Client: Which surface does this nanobody cover on its target, an ABM domain-containing protein from Gammaproteobacteria?

The target sequence, possibly one domain of the protein, is: MNNQIVCVATFVAKPGKADELSKAIQCLLEPTRREAGCLRYELNQSLENPHLFTMVEKFKSQADFDLHGAQPYLEHFRNTALKNLVESASVVLYQEIA

The starting nanobody, numbered sequentially like the target, is: QVQLVESGGGSVQAGGSLRLSCAASGSPIRSRDVGWFRQAPGKEREGVAALASRLDIAYYANSVKGRFTVSLDNAKNTVYLQMNSLKPEDTALYYCAAVRLNQPLTDVNVEFDYWGQGTQVTVSA

Here is the predicted structure of the unmutated complex.
């Protein structure tokens, strides 16, 4: 059985905050990609709504996904950008089928 | 899996405050959505607060909004429920709970997978 976890995180920026949010999320890319358990970490912006972003993520295991969520740079993001720039957000987990 | 142990319950007079703690083990609680529930004698269990932990977004039942605050201390792997301006109607057994896998949260009505044993809160007039 495949232990890998796919995560799709969705963020909607507050009015006028899309560019600032994008820059803040981009700061997560390098540290996350350096995590031994990170297989994919891609930031996307909606073509129809520039305030709408997704992060498509893949980790080797549930434990690696849990460790990612507890990183200090994620805590910083939560206390700054997520609090001040995001109108709504969601996280949904998937198993990759193909 | 995740084990949850509540503490901090007790007796207090109306208008008082208590802080409940939910110590977690088995995995980082920051990565799992969590909630607080309560059950008074003869009543159904009801959601009190929920936290989308990875997003740090909290939801509250209408009966406790403005009085209760849920928070998470990542370093201690612990979830808190700060209860202020307590009323006799808040008397109940309080449970902390966590999900196995996150799903989108919109309110306190969430299906949780892991439950603690509960801690009693009694508020006297």
């Amino acid at each position: 059985m495949n232990n890998q976890i796919v995560c799709v995180a969705t963020f909607v920026a507050k009015p006028g905050k899309a560019d600032e949010l994008s820059k803040a999320i981009q700061c997560l890319l390098e540290p996350t990609r350096r995590e031994a358990g990170c297989l994919r970490y891609e930031l996307n912006q909606s073509l129809e709504n520039p305030h709408l972003f997704t992060m498509v993520e893949k980790f080797k295991s549930q434990a690696d996904f849990d460790l990612h969520g507890a990183q200090p740079y994620l805590e910083h993001f939560r206390n700054t950008a997520l609090k001040n720039l995001v109108e709504s957000a969601s996280v949904v987990l998937y198993q990759e089928i193909a | 899996q995740v084990q949850l142990v509540e503490s901090g319950g007790g007796s207090v007079q109306a208008g008082g405050s208590l802080r409940l703690s939910c110590a977690a083990s088995g995995s980082p609680i920051r990565s799992r959505d969590v909630g607080w529930f309560r059950q008074a004698p003869g009543k159904e269990r009801e959601g009190v607060a929920a936290l989308a932990s990875r997003l740090d977004i909290a939801y509250y039942a209408n009966s406790v909004k403005g009085r209760f605050t849920v928070s998470l201390d990542n370093a201690k792997n612990t979830v808190y429920l700060q209860m202020n301006s307590l009323k006799p109607e808040d008397t109940a057994l309080y449970y902390c709970a966590a999900v196995r896998l996150n799903q989108p949260l919109t309110d306190v009505n969430v299906e949780f997978d892991y439950w603690g044993q509960g801690t009693q809160v009694t508020v006297s007039a």

Consultant: The site spans helices and strands, mixing hydrophobic side chains with charged ones. All structures and binding effects here are computed, not measured. Each trial mutates the best design so far, called the parent.

Client: What does P28→T do in the binder's CDR1 loop?

Consultant: Computed binding is essentially unchanged, so the parent stays. Neither design has a reliable placement on the target.

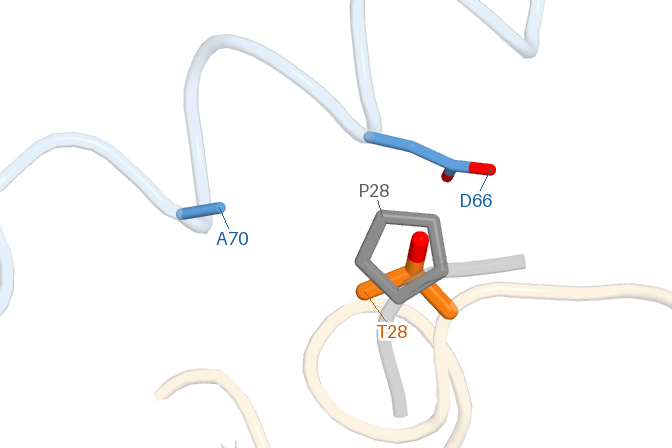
P28→T near target D66 and A70, with the old side chain gray, the new one orange and target residues blue. The close-ups each come from a single predicted structure, whose polar contacts are dashed; a bond that most other predictions lack is treated as absent in the text.

Client: And L55→P/N102→R, in CDR2 and CDR3?

Consultant: The pair is predicted to bind worse. Proline restricts the backbone and arginine adds charge, but no dependable pose shows whether either matters.

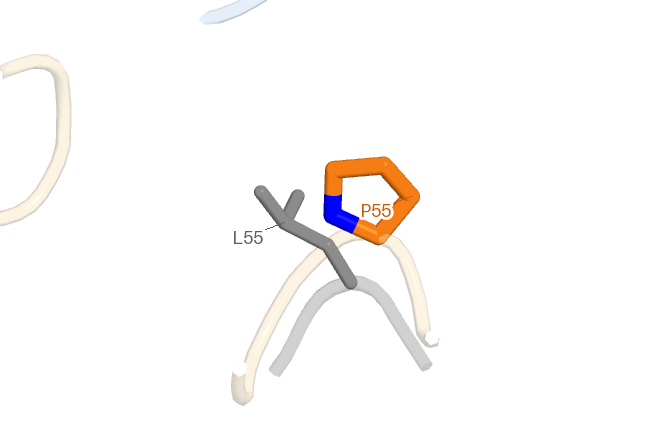
L55→P, with the old binder laid onto the new pose and no target residue close enough to draw.

Client: What about R30→K/L55→F?

Consultant: It scores below the parent. The mutations keep a positive charge and enlarge a hydrophobic side chain, but their contacts are uncertain.

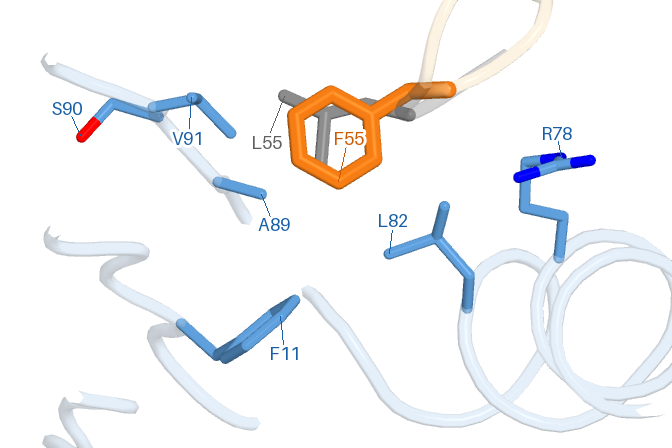
L55→F with target F11, R78, L82 and A89 to V91.

Client: How does S31→T/L55→D fare?

Consultant: Computed binding goes down. Aspartate makes a hydrophobic position acidic, though what it faces is unclear.

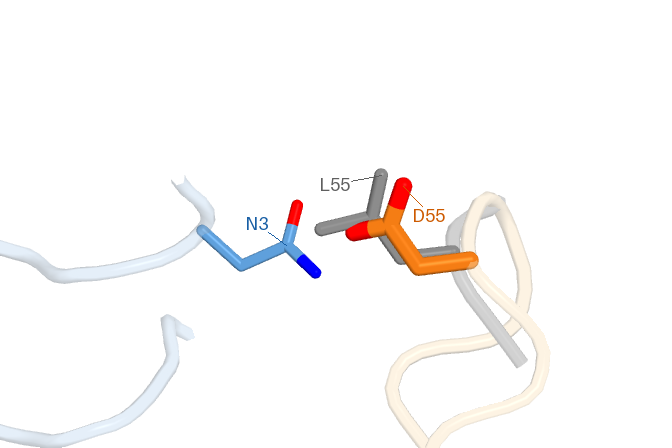
L55→D near target N3, with the old binder superimposed on the new pose.

Client: And P28→L/L55→G?

Consultant: This is predicted to destabilize the complex. Both mutations could loosen their loops, a guess without a settled pose.

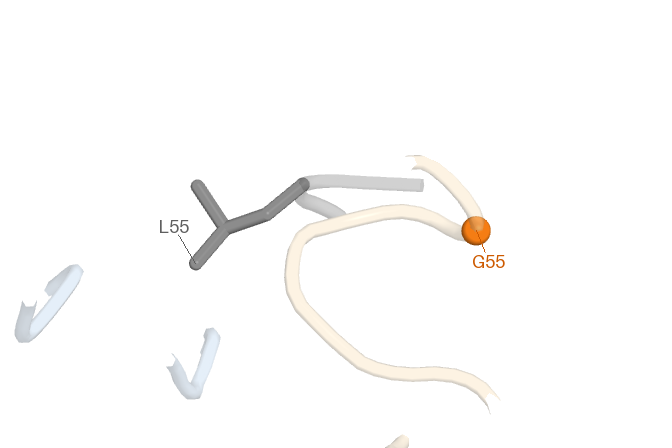
L55→G, with the old binder overlaid on the new pose and no target residue nearby.

Client: What happens with P28→K/S31→I?

Consultant: The design is predicted to bind worse. Its placement remains doubtful, so contacts cannot explain why.

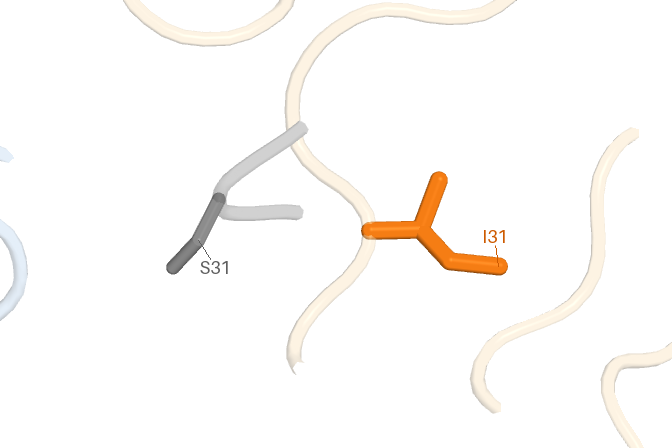
S31→I, with the old binder aligned to the new pose and no target residue in range.

Client: How about S31→E/L101→I?

Consultant: That scores below the parent. With no trustworthy pose, the cause could lie in either CDR1 or CDR3.

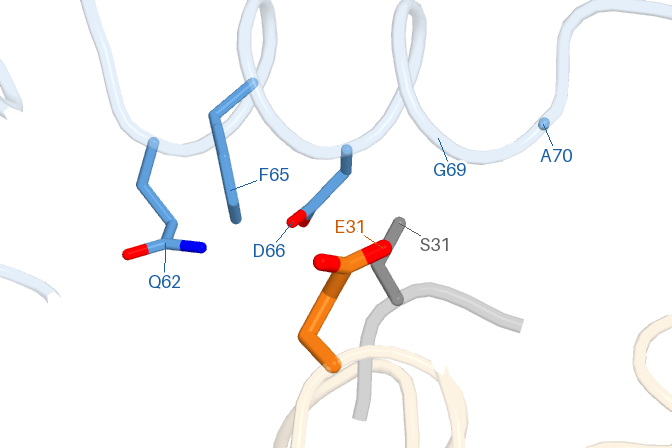
S31→E with target Q62, F65, D66, G69 and A70.

Client: And S31→T alone?

Consultant: Computed binding goes down. One added methyl group suffices, for unclear structural reasons, so the earlier S31→T/L55→D result cannot simply be blamed on aspartate.

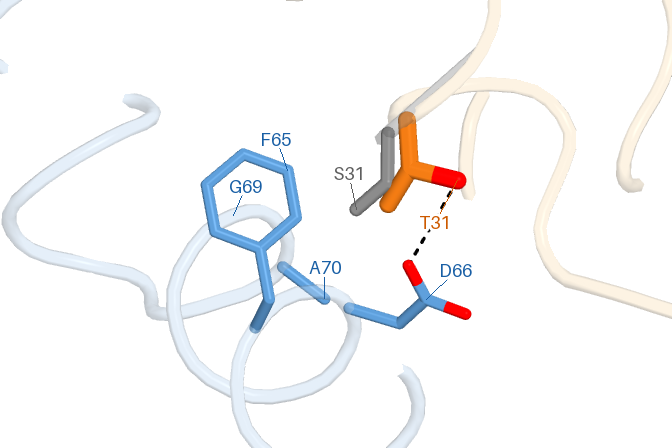
S31→T with target F65, D66, G69 and A70.

Client: What does R30→T do?

Consultant: It is predicted to bind far better and becomes the parent. The nanobody now has a credible pose, with its T30 just brushing target G69 and R78 in the helical region. Removing a positive charge near R78 may help this pose form, but such light contacts hardly explain so large a gain.

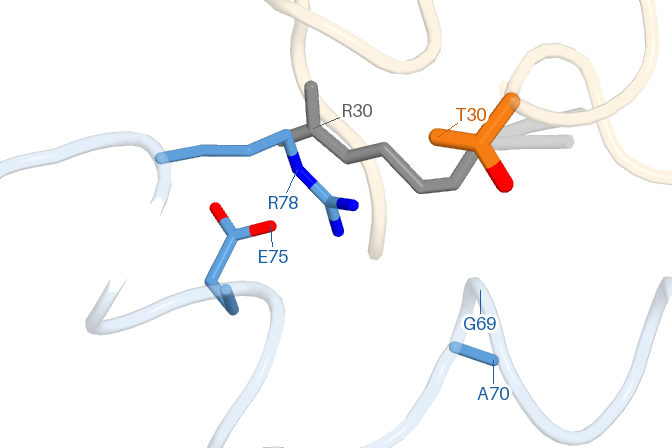
R30→T with target G69, A70, E75 and R78.

Client: What follows from T30→R/R54→F?

Consultant: Computed binding goes up, and both mutations carry forward. The restored binder R30 forms a salt bridge with target E75 and lies against target R78, despite their like charges. In CDR2, R54 packs against target F65 and hydrogen-bonds to its backbone. F54 gives up that bond but rests against target F65, G69 and V91, keeping its own backbone hydrogen bond to R78. Binder N74 loses a hydrogen bond to E75.

The gain over the parent cannot be divided between the mutations. However, this design differs from the start only by R54→F, which isolates that mutation's benefit over the start. A nonpolar ring probably suits this hydrophobic patch between helix and strand.

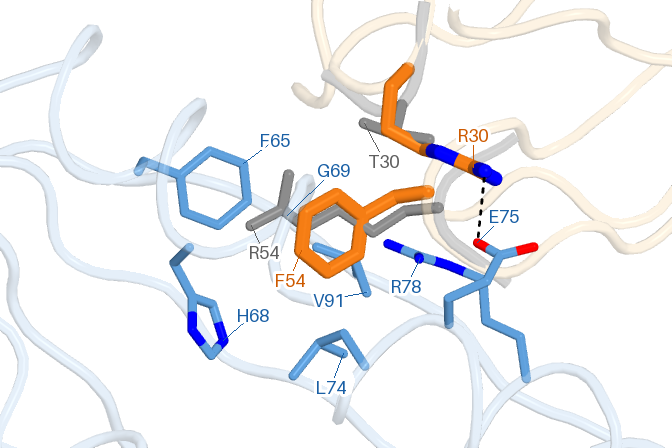
T30→R/R54→F with target residues including F65, G69, E75, R78 and V91.

Client: What about F54→Y/Q103→G?

Consultant: It scores far below the parent. Binder Y54 keeps the phenylalanine's contacts. Binder Q103 only grazes target V92, whereas G103 makes a backbone hydrogen bond with target V91, and the neighboring binder P104 loses its packing against V92. Burying a hydroxyl or loosening CDR3 could be costly, but neither mutation is isolated.

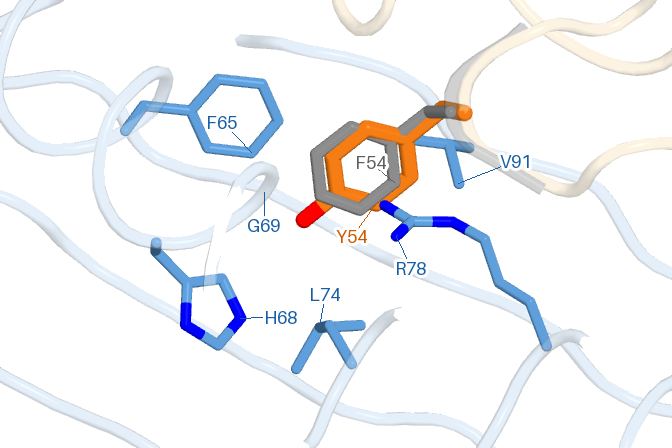
F54→Y with target F65, H68, G69, L74, R78 and V91.

Client: And Y59→Q/L101→F?

Consultant: The pair is predicted to destabilize the complex severely. Binder L101 sits against target F65 and L93 and shares a backbone hydrogen bond with L93. F101 merely skims target Q62 and L93, and the backbone bond passes to binder N102. Binder Y59's faint contact with target A89 also disappears. The ring may fit poorly where leucine sits, although Y59→Q could contribute.

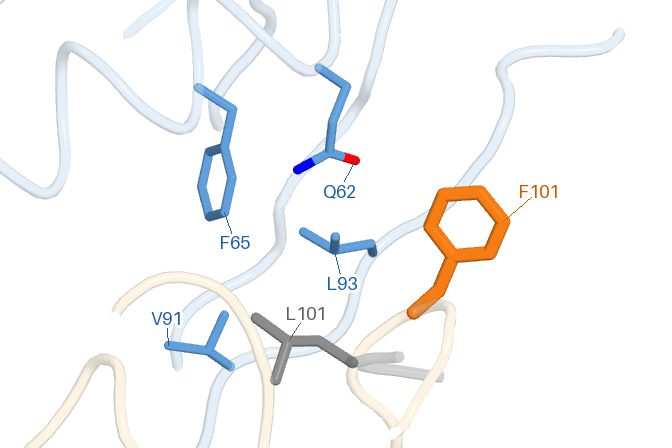
L101→F with target Q62, F65, V91 and L93.

Client: How does P104→Y fare?

Consultant: Computed binding goes down sharply. Tyrosine lies against target S90 and V92 as proline does, but binder L101 loses both its packing against F65 and its backbone bond with L93. This suggests that proline holds CDR3 in a shape that supports contacts elsewhere in the loop.

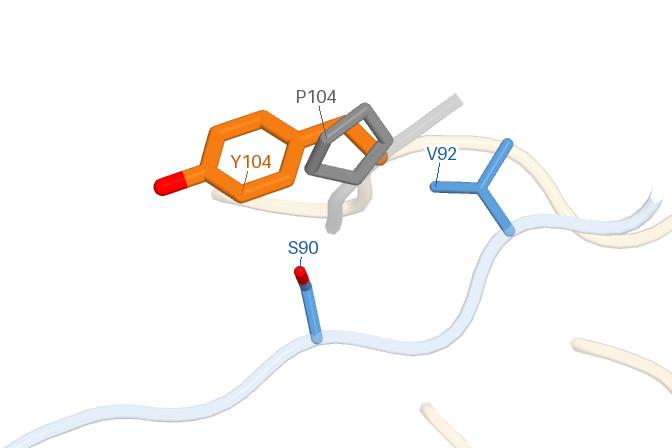
P104→Y with target S90 and V92.

Client: And P104→E?

Consultant: It is predicted to bind worse. Glutamate retains only glancing contact with target S90 and V92. A flexible, charged side chain seems a poor substitute for proline's compact ring on this strand, though it costs less than tyrosine.

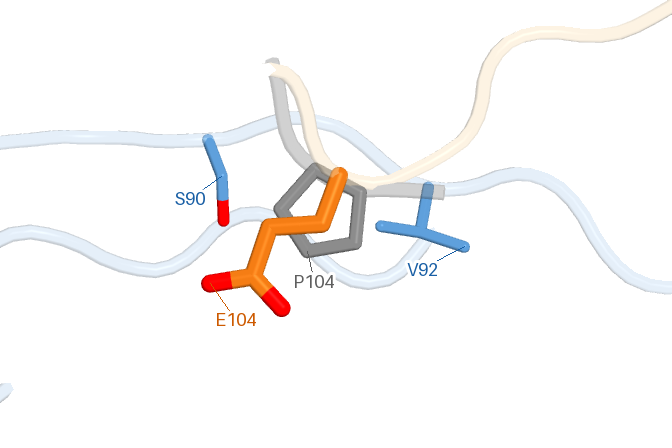
P104→E with target S90 and V92.

Client: What happens with L55→F/L101→I?

Consultant: The design scores far below the parent. Binder L55 nestles against target L82, A89, S90 and V91, while F55 trades S90 for target F11. Binder I101 keeps the packing and backbone bond with target L93 but exchanges F65 for V91. Both positions stay hydrophobic, so shape probably matters at one or both.

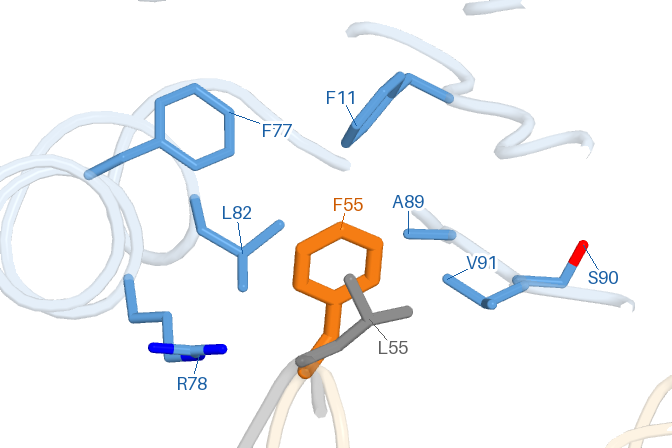
L55→F with target residues including F11, L82, A89, S90 and V91.

Client: What about I29→L/R32→Y?

Consultant: This is predicted to stabilize the complex and becomes the parent. Neither CDR1 position touches the target consistently, before or after, so contacts do not explain the gain. An effect on loop shape or charge is possible, from either mutation.

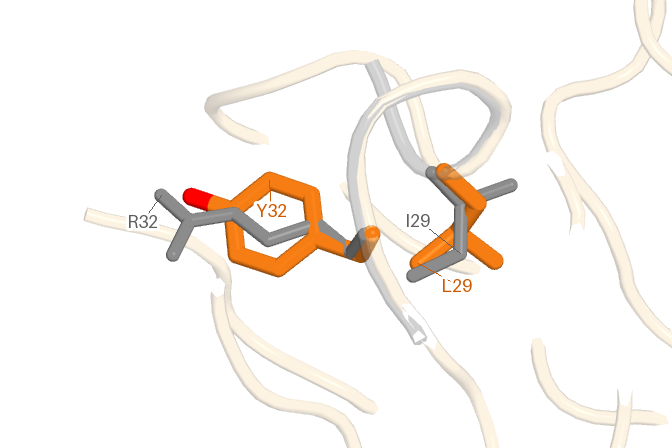
I29→L/R32→Y, with no target residue close enough to draw.

Client: And S31→R?

Consultant: It is predicted to bind far worse. Binder S31 hydrogen-bonds to target D66, whereas R31 forms a salt bridge with it and leans on target Q62. Other contacts shift: binder P28, R30 and F54 lose packing against target D66, R78 and V91, respectively. Meanwhile binder F54 reaches target L74, L55 reaches target F11, and Y59 hydrogen-bonds to the backbone of target A89. The longer side chain appears to disturb the overall fit more than the new contacts repay.

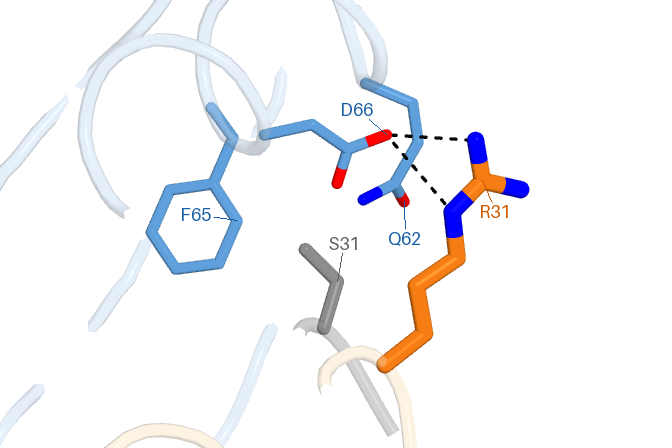
S31→R with target Q62, F65 and D66.

Client: Which design is best overall?

Consultant: The one carrying I29→L/R32→Y/R54→F, with position 30 back at arginine. It is predicted to bind far better than the start, with a confidently modelled interface.

Its sequence is: QVQLVESGGGSVQAGGSLRLSCAASGSPLRSYDVGWFRQAPGKEREGVAALASFLDIAYYANSVKGRFTVSLDNAKNTVYLQMNSLKPEDTALYYCAAVRLNQPLTDVNVEFDYWGQGTQVTVSA

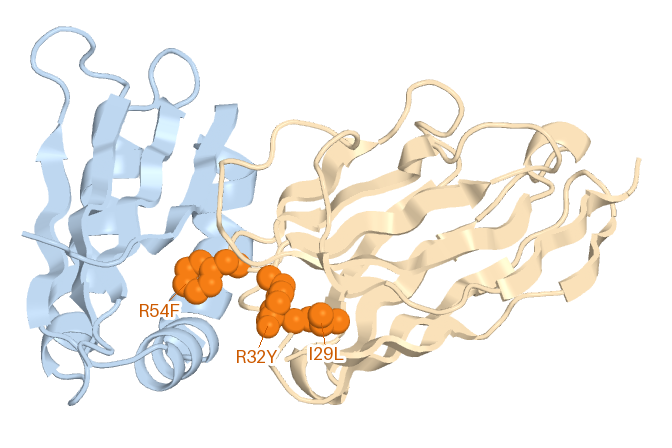
The whole final complex, with the target pale blue, the binder pale orange and side chains that differ from the start as orange spheres.

Client: So what does this target want from a binder?

Consultant: The predictions favor a closely fitted hydrophobic center. Binder F54 spans target F65, G69 and V91, while binder L55 covers L82 and A89 to V91. In CDR3, they favor leucine at 101, against target F65 and L93 with a backbone bond to L93, and proline at 104 over target S90 and V92.

CDR1 supplies polar partners: a small serine at 31 for target D66, which binder P28 also touches, and arginine at 30 for target E75. That arginine depends on context, since threonine scores far above it while the binder still has R54. Binder L29 and Y32 are favored as a pair, apparently indirectly.

The predictions argue against enlarging S31 or replacing P104. More tentatively, because those mutations come in pairs, they disfavor tyrosine at 54 and substitutes for either interface leucine. A new salt bridge or hydrogen bond is best judged together with the packing lost around it.